Interviewer: What is the target?

Designer: A YueH-like protein from Salinicoccus, possibly just one domain of it. The binder is a nanobody.

Interviewer: The target sequence is: MQQTKIDIGGATAPAYIYDNDKETYIISIPYINFSLELSQALPREDAEDEIIAHLFHMMDEDECAEIAGTLMDAADKQ

The starting nanobody is: QVQLQESGGGLVQPGGSLRLSCAASGFIDNIIAMGWFRQAPGKEREFVAASNLKRGSTNYADSVKGRFTISTDNAKNTVYLQMNSLNSGDTAVYYCAALQRLRTPDGPVYVIAYWGQGTQVTVSS

Computed backbone of the complex, before any changes:
């Protein structure tokens, strides 16, 4: 399991990326009650799109894109 | 620019059903997600449901899970909201939004097109 830090409105929050049997990532950001399971077979752009599609109703586009990039950077380092 | 047009609202009895539509037009290339929001009188606008148009994955507000279903017709860039088991708490103006991913020399840029005029849903006995 990887842990990283993300910026939400100027505050730092932990995010957790769990490798589920090399088939999926399970992503959790408890401070905003966010949880998402992604296939590891997704190209990175599609994975980021999926993350942003689940975040855009709660924060602006720039924040969503930055968080998605940070999460996938952490996932790729596993 | 993306333009959004909501339709399908109306007056319905408690326990009834309605199907809303939202059609996207204009510059519609690379719409990756569409979603529904609603606003009741005197309340803040709230999230209802969203779908990733490429993958079909969905996200619902807790208050509508099991009763509402979002679906898409990608050929028409249209999203639907099937609303079942309606109750008075569902009375609101319903709006849609669309998320685009645009390519630039510096990478992708995301843009949200916010709502059309909305469509009124009224649940009354």
């Amino acid at each position: 399991m990887q842990q990283t830090k993300i910026d939400i409105g100027g505050a730092t929050a932990p995010a957790y990326i769990y490798d589920n049997d090399k088939e999926t990532y399970i992503i959790s950001i408890p401070y905003i009650n966010f949880s998402l399971e992604l296939s590891q077979a997704l190209p990175r752009e599609d994975a980021e799109d999926e993350i942003i599609a689940h975040l855009f109703h709660m924060m602006d586009e720039d924040e969503c894109a930055e968080i998605a990039g940070t999460l996938m950077d952490a996932a790729d380092k596993q | 620019q993306v333009q959004l047009q909501e339709s399908g609202g109306g007056l319905v009895q408690p326990g009834g059903s309605l199907r809303l539509s939202c059609a996207a037009s204009g510059f519609i290339d690379n719409i990756i997600a569409m979603g529904w929001f609603r606003q009741a009188p005197g309340k803040e606008r709230e999230f209802v449901a969203a779908s990733n148009l490429k993958r079909g994955s969905t996200n619902y507000a807790d208050s509508v899970k099991g009763r509402f279903t979002i679906s898409t017709d990608n050929a028409k860039n249209t999203v639907y909201l099937q609303m079942n088991s309606l109750n008075s708490g569902d009375t609101a103006v319903y709006y849609c939004a669309a998320l685009q991913r645009l390519r630039t020399p510096d990478g992708p840029v995301y843009v949200i097109a916010y709502w059309g005029q909305g469509t009124q849903v009224t649940v009354s006995s």

Where do they meet?

Designer: On a mostly helical target surface, where acidic Glu45, Asp49, Glu50 and Glu61 lie alongside hydrophobic Leu42, Ile52 and Phe56. Numbering is sequential along each chain, rather than by an antibody scheme. All structures and effects here are computed, not measured, and come from comparing predicted interfaces. Each trial edits the current lead, initially the starting nanobody.

Interviewer: Take alanine 33 to serine, in CDR1. The alanine grazes the target's Ala53 and Phe56. What does that do to predicted affinity?

Designer: It reduces it sharply. Serine grazes the same residues, while the binder's Asn59 loses its hydrogen bond to the target's His57. A hydroxyl may be unwelcome in these nonpolar surroundings, though the contacts hardly explain so large a drop.

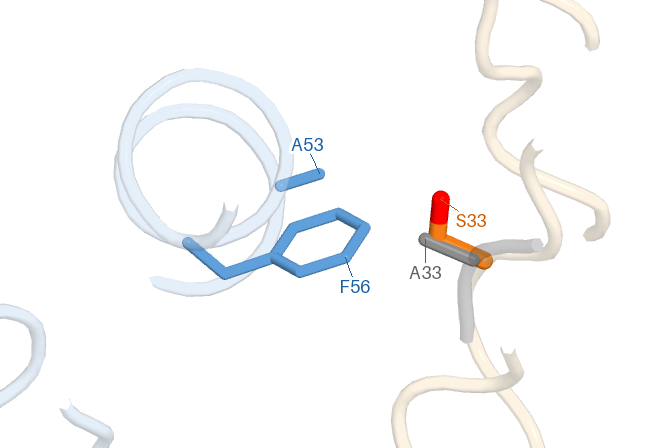
Alanine 33 to serine beside Ala53 and Phe56, with the old side chain gray, the new one orange and target residues blue. Each close-up shows one of several predicted models, with close polar atoms joined by dashes; the text follows the consensus of the predictions, so the two can differ.

Interviewer: In CDR3, Leu99 rests against the target's Ile52 and Phe56, and Arg101 forms salt bridges with its Glu45 and Asp49. Would binding be better or worse after leucine 99 to phenylalanine plus arginine 101 to phenylalanine?

Designer: Far worse, by prediction. The binder cannot be placed reliably, so the new contacts are unknown. Lost charge pairing or added bulk could be responsible.

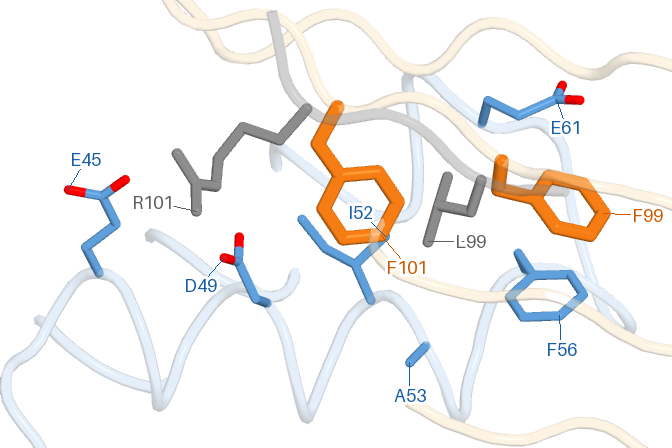
Leucine 99 and arginine 101 to phenylalanine, with target Glu45, Asp49, Ile52 and Phe56.

Interviewer: The binder's Ile112 touches the target's Phe56 and Glu61, with a backbone hydrogen bond to the latter. Is isoleucine 112 to valine predicted to strengthen or weaken binding?

Designer: Neither; predicted binding stays about the same. Valine keeps those contacts, so the extra carbon seems dispensable. Isoleucine stays.

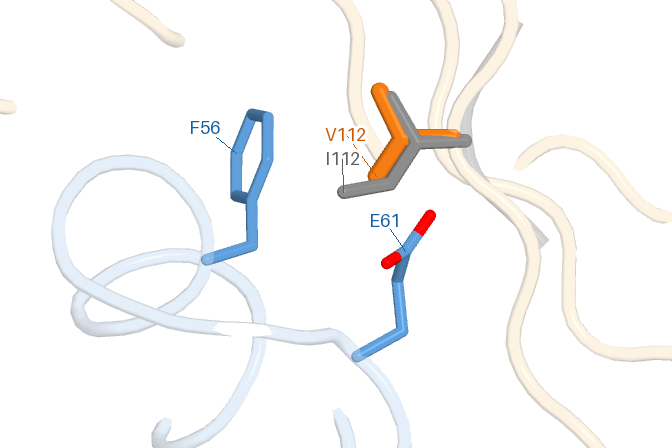
Isoleucine 112 to valine, with target Phe56 and Glu61.

Interviewer: Both Leu99 and Ile112 lean on the target's Phe56. Can I order leucine 99 to tyrosine with isoleucine 112 to histidine without losing binding?

Designer: No, predicted binding drops steeply. Tyrosine contacts Phe56 and Glu61 but not Ile52, and histidine only brushes Glu61. The binder's Arg103 also loses its salt bridge to the target's Glu45. The rings may displace the loop, but neither can be blamed individually.

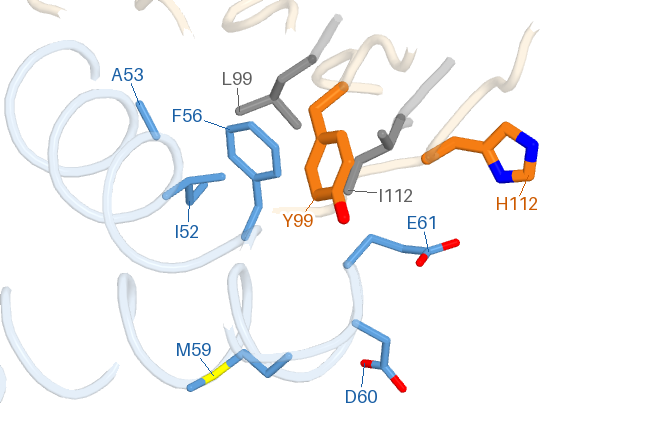
Leucine 99 to tyrosine and isoleucine 112 to histidine, with target Ile52, Phe56 and Glu61.

Interviewer: In CDR2, Thr58 just reaches the target's His54. Is the threonine 58 to serine variant a poorer binder than the current lead?

Designer: No, it is predicted to be equivalent. Serine makes the same faint contact, suggesting the methyl group matters little. The edit is not kept.

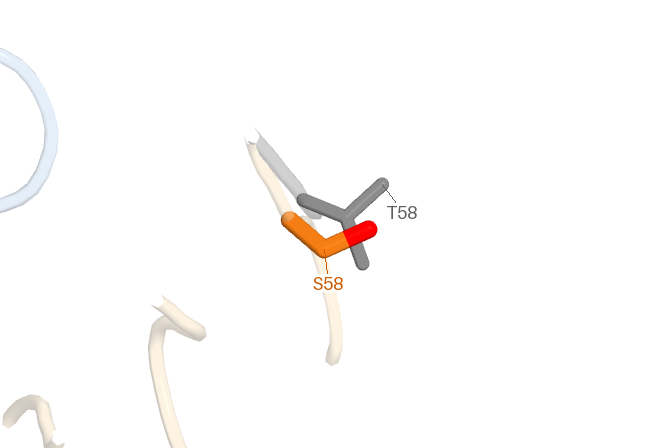
Threonine 58 to serine, with no target residue near enough to draw.

Interviewer: The binder's Tyr110 hydrogen-bonds to the target's Asp49 and lies against Ile52 and Ala65. What does tyrosine 110 to lysine do to affinity?

Designer: It leaves predicted affinity about level. Lysine only skims Ala65, but the binder's Ile32 and Lys54 gain contacts with the target's Ile52 and Asp46 respectively, perhaps compensating. The current lead stands.

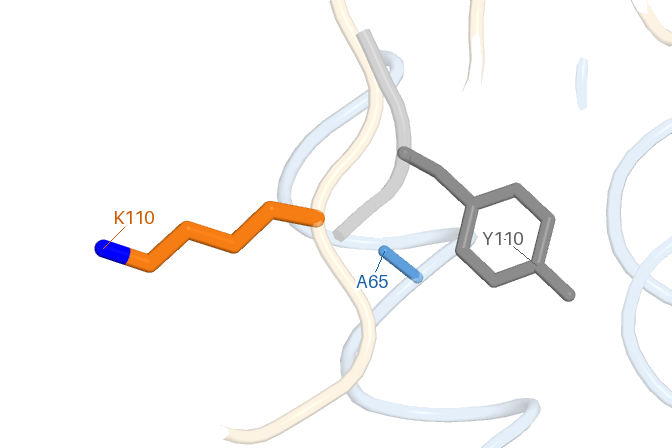
Tyrosine 110 to lysine near target Ala65, with the old binder overlaid on the new pose.

Interviewer: Would binding be better or worse after alanine 33 to methionine plus arginine 55 to lysine? The alanine grazes the target's Ala53 and Phe56; the arginine touches its Leu42 and forms a salt bridge with Glu50.

Designer: Much worse, in the prediction. Methionine presses against Ala53 and Phe56, while lysine barely reaches Leu42 and Glu50. Crowding at 33 or the loosened hold at 55 could explain it.

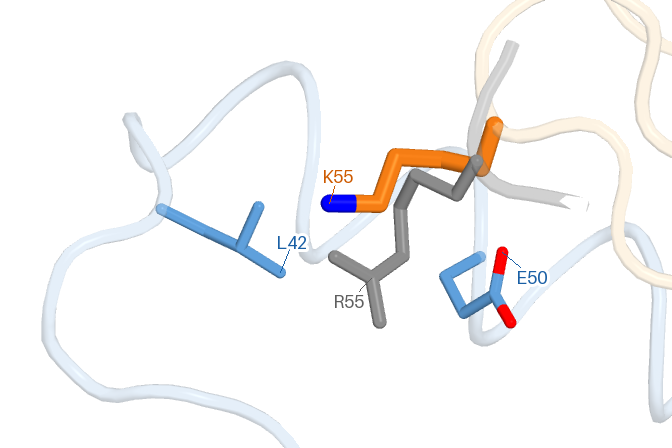
Arginine 55 to lysine, with target Leu42 and Glu50.

Interviewer: The binder's Ser57 hydrogen-bonds to the target's Glu50. Is serine 57 to arginine predicted to strengthen or weaken binding?

Designer: To weaken it. Arginine makes a salt bridge with Glu50, touches Leu36 and His54, and hydrogen-bonds to the Glu37 backbone. Those gains don't explain the loss; confining a long, charged side chain may cost more than it returns.

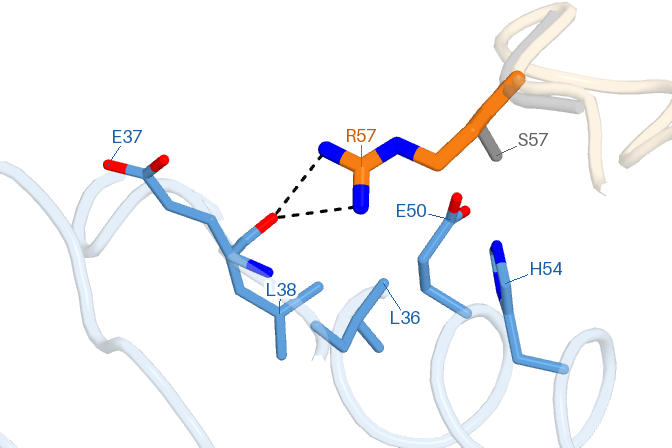
Serine 57 to arginine, with target Leu36, Glu37, Glu50 and His54.

Interviewer: Can I order arginine 55 to leucine without losing binding? The arginine has that Leu42 contact and Glu50 salt bridge.

Designer: Yes, predicted binding improves. Leucine nestles against both target residues, and the binder's Lys54 gains contact with the target's Asp46. Nonpolar fit seems worth more here than the salt bridge. This becomes the current lead.

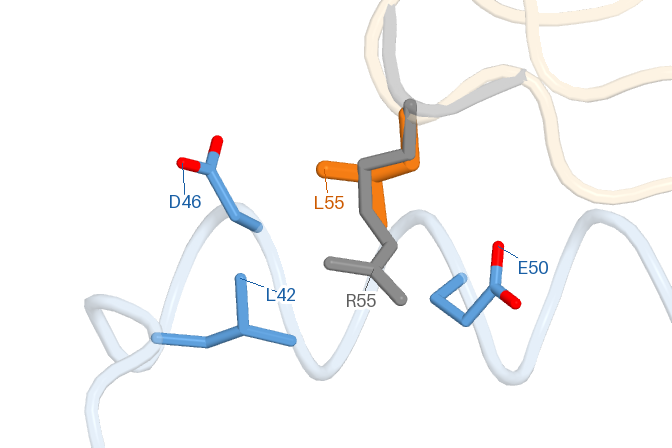
Arginine 55 to leucine, with target Leu42, Asp46 and Glu50.

Interviewer: Now tyrosine 110 to lysine with isoleucine 112 to arginine. The tyrosine contacts the target's Asp49, Ile52 and Ala65, the isoleucine its Phe56 and Glu61. Is this a poorer binder?

Designer: No, it is predicted to be better, and both edits carry forward. Lysine and arginine only brush Ala65 and Glu61 respectively, but the binder's Arg101 gains a salt bridge with the target's Glu48, which its Val109 now touches too. Positive charge near an acidic surface, or a resettled loop, may help. Lysine alone changed little earlier, but arginine is never tried alone.

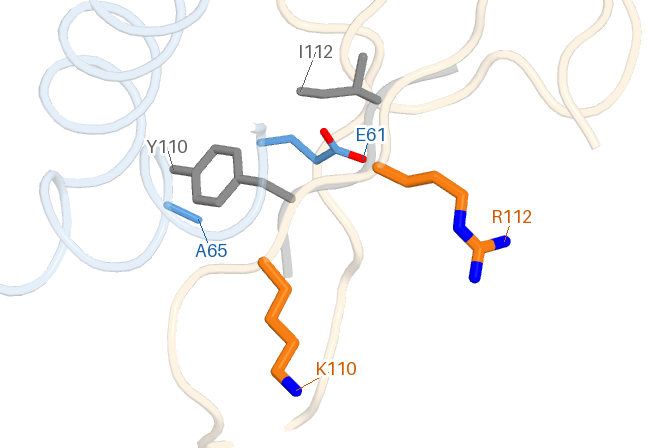
Tyrosine 110 to lysine and isoleucine 112 to arginine near target Ala65 and Glu61, with the old binder overlaid on the new pose.

Interviewer: The binder's Arg101 now pairs with the target's Glu48 and Asp49 and hydrogen-bonds to the Glu45 backbone. What does arginine 101 to proline do to affinity?

Designer: It greatly reduces predicted affinity. Proline scarcely reaches Asp49. The binder's Arg103 takes over the salt bridges, apparently an inadequate substitute, and proline may also distort the loop.

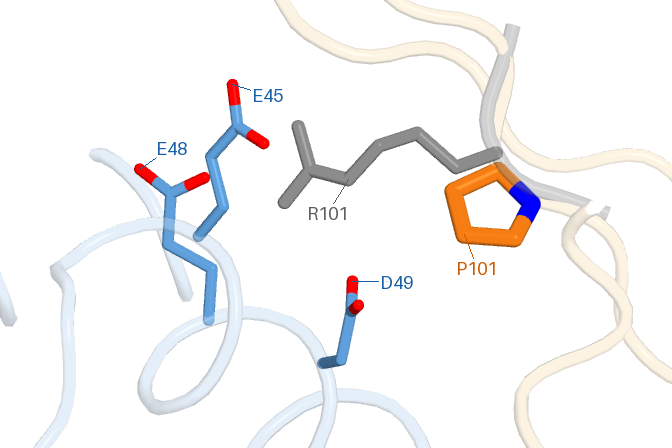
Arginine 101 to proline, with target Glu45, Glu48 and Asp49.

Interviewer: The binder's Pro108 has no consistent target contact. Would binding be better or worse after proline 108 to arginine?

Designer: Better, by prediction. Arginine reaches the target's Asp73, forming a salt bridge that probably outweighs repulsion from the target's nearby Arg44. It joins the current lead.

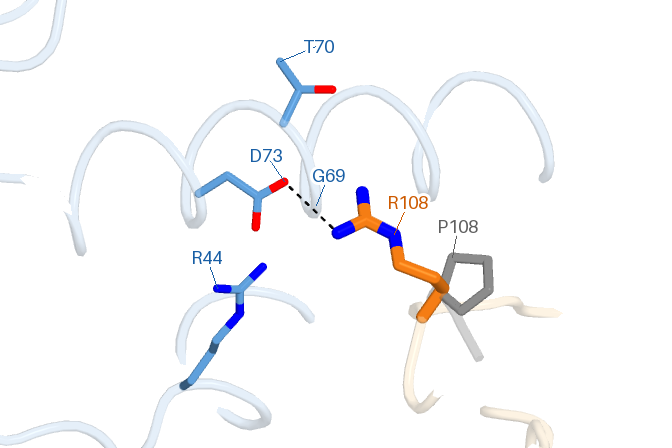
Proline 108 to arginine, with target Arg44 and Asp73.

Interviewer: Ser57 still hydrogen-bonds to the target's Glu50. Is serine 57 to aspartate predicted to strengthen or weaken binding?

Designer: To weaken it. The hydrogen bond gives way to neighboring negative charges. Since arginine also lost ground, this position seems to prefer something small and neutral.

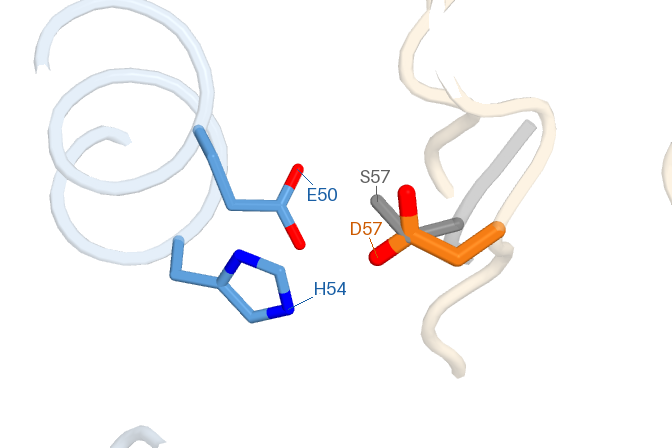
Serine 57 to aspartate, with target Glu50 and His54.

Interviewer: The binder's Leu55 sits against the target's Leu42 and Glu50. Can I order leucine 55 to phenylalanine without losing binding?

Designer: No, predicted binding falls sharply. The ring keeps both contacts and adds Asp46, but the binder's Phe37 and Asn59 lose touch with the target's His57 and His54 respectively. Its bulk may shift the binder.

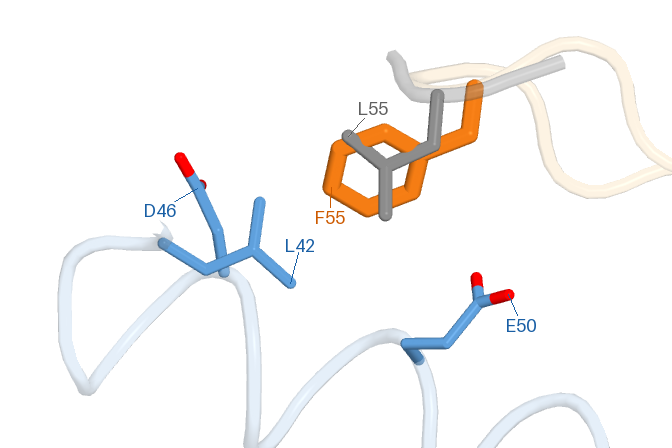
Leucine 55 to phenylalanine, with target Leu42, Asp46 and Glu50.

Interviewer: With that same leucine against Leu42 and Glu50, is the leucine 55 to aspartate variant a poorer binder?

Designer: Yes, far poorer in the prediction. Aspartate gives up Leu42 and puts negative charge beside Glu50, which also loses its hydrogen bond from the binder's Ser57. Repulsion and lost nonpolar contact probably both hurt.

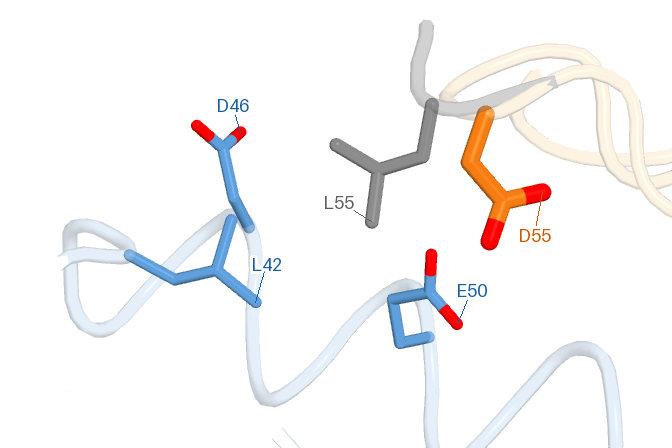
Leucine 55 to aspartate, with target Leu42, Asp46 and Glu50.

Interviewer: The binder's Asn59 touches the target's His54, and Leu99 its Phe56. What does asparagine 59 to tyrosine plus leucine 99 to valine do to affinity?

Designer: It cuts predicted affinity heavily. Tyrosine hydrogen-bonds to the target backbone at Ala53 and His54 and touches His57, while valine retains Phe56. However, the binder's Arg108 loses its Asp73 salt bridge, so either edit may shift the pose unfavorably.

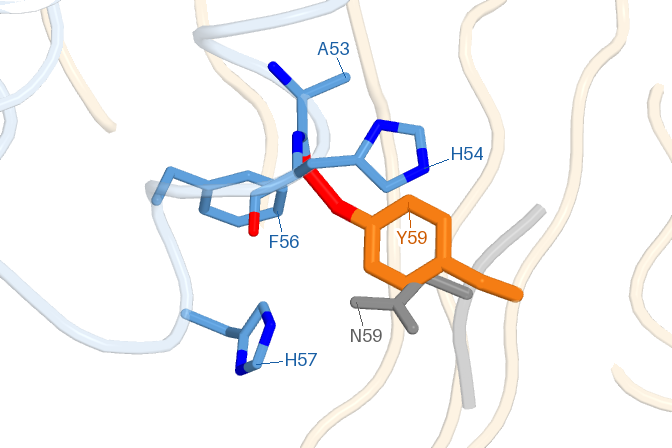
Asparagine 59 to tyrosine, with target Ala53, His54 and His57.

Interviewer: Would binding be better or worse after leucine 55 to histidine, replacing the side chain against Leu42 and Glu50?

Designer: Far worse, as modelled. Histidine touches the target's Leu42 and Asp46 but leaves Glu50. Together with phenylalanine, this suggests that flat rings fit less well than branched leucine.

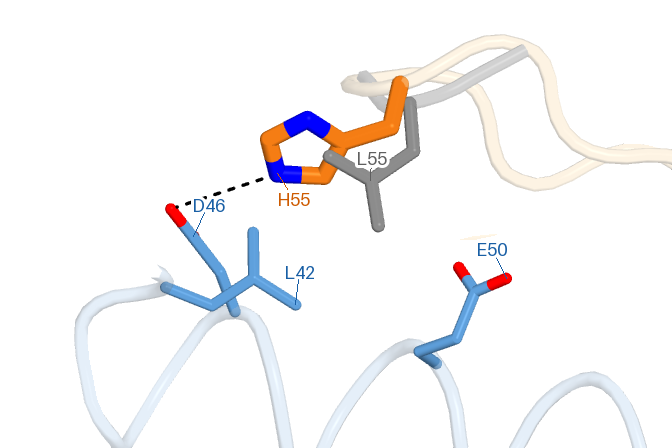
Leucine 55 to histidine, with target Leu42, Asp46 and Glu50.

Interviewer: The binder's Lys110 skims the target's Ala65, and Ala113 lies against its Phe56 and Glu61. Is lysine 110 to tyrosine plus alanine 113 to aspartate predicted to strengthen or weaken binding?

Designer: To weaken it greatly. Tyrosine finds no lasting contact, aspartate sits near the like-charged Glu61, and the binder's Arg101 loses its bonds to the target's Glu45 and Glu48. Repulsion is plausible, though neither edit is isolated.

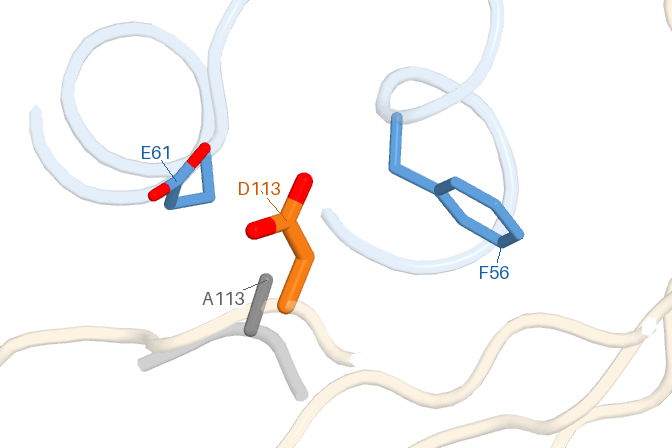
Alanine 113 to aspartate, with target Phe56 and Glu61.

Interviewer: Can I order valine 111 to serine with alanine 113 to leucine without losing binding? The valine touches the target's Ile52 and Glu61, the alanine its Phe56 and Glu61.

Designer: No, predicted binding drops. Serine hydrogen-bonds to the Glu61 backbone but abandons Ile52, while leucine keeps alanine's partners. The binder's Arg101 and Arg108 lose their salt bridges to Glu48 and Asp73 respectively, suggesting the pair unseats CDR3.

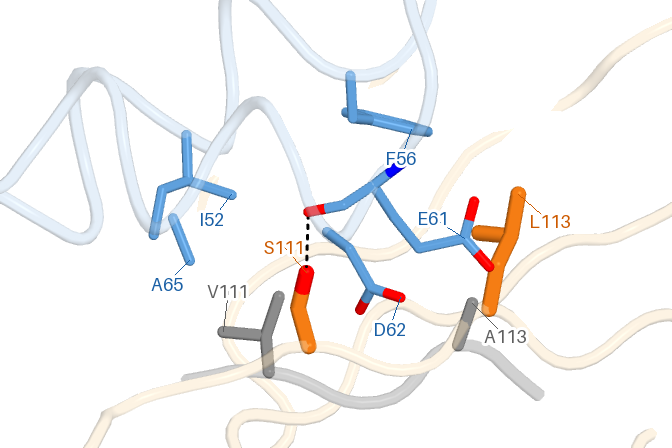
Valine 111 to serine and alanine 113 to leucine, with target Ile52, Phe56 and Glu61.

Interviewer: Which design comes out best overall?

Designer: The one combining arginine 55 to leucine, proline 108 to arginine, tyrosine 110 to lysine and isoleucine 112 to arginine. It is predicted to bind far better than the start, with a confidently modelled interface.

Its sequence is: QVQLQESGGGLVQPGGSLRLSCAASGFIDNIIAMGWFRQAPGKEREFVAASNLKLGSTNYADSVKGRFTISTDNAKNTVYLQMNSLNSGDTAVYYCAALQRLRTPDGRVKVRAYWGQGTQVTVSS

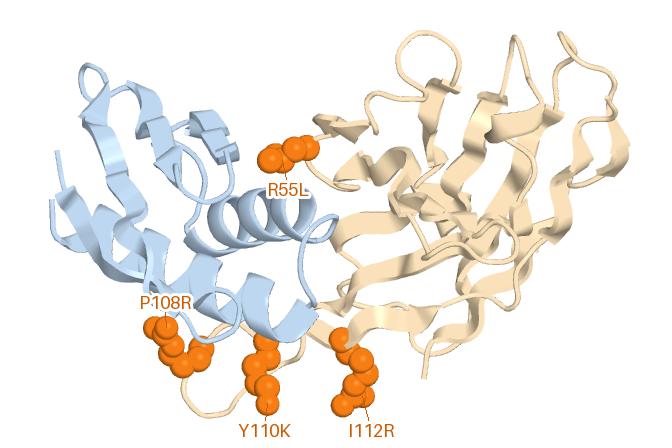
The final complex, with the target pale blue, the binder pale orange and the changed side chains as orange spheres.

Interviewer: So what does this target want from a binder?

Designer: The predictions favor nonpolar cover for its hydrophobic patches. The binder's Phe37, Leu99, Ala113 and Trp115 surround the target's Phe56, Val111 covers Ile52, and Leu55 fits against Leu42. They favor positive charge reaching its acids: the binder's Arg101 to Glu48 and Asp49, Arg108 to Asp73, and Lys54 to Asp46, with Lys110 and Arg112 helping as a pair. The target's Glu50 is served by small, neutral hydrogen-bond donors, the binder's Asn52 and Ser57.

They disfavor acidic side chains beside Glu50 and probably Glu61, rings at binder position 55, arginine at 57, and replacing Ala33 or Arg101. Extra contacts alone do not guarantee better predicted binding, especially when existing ones are lost elsewhere.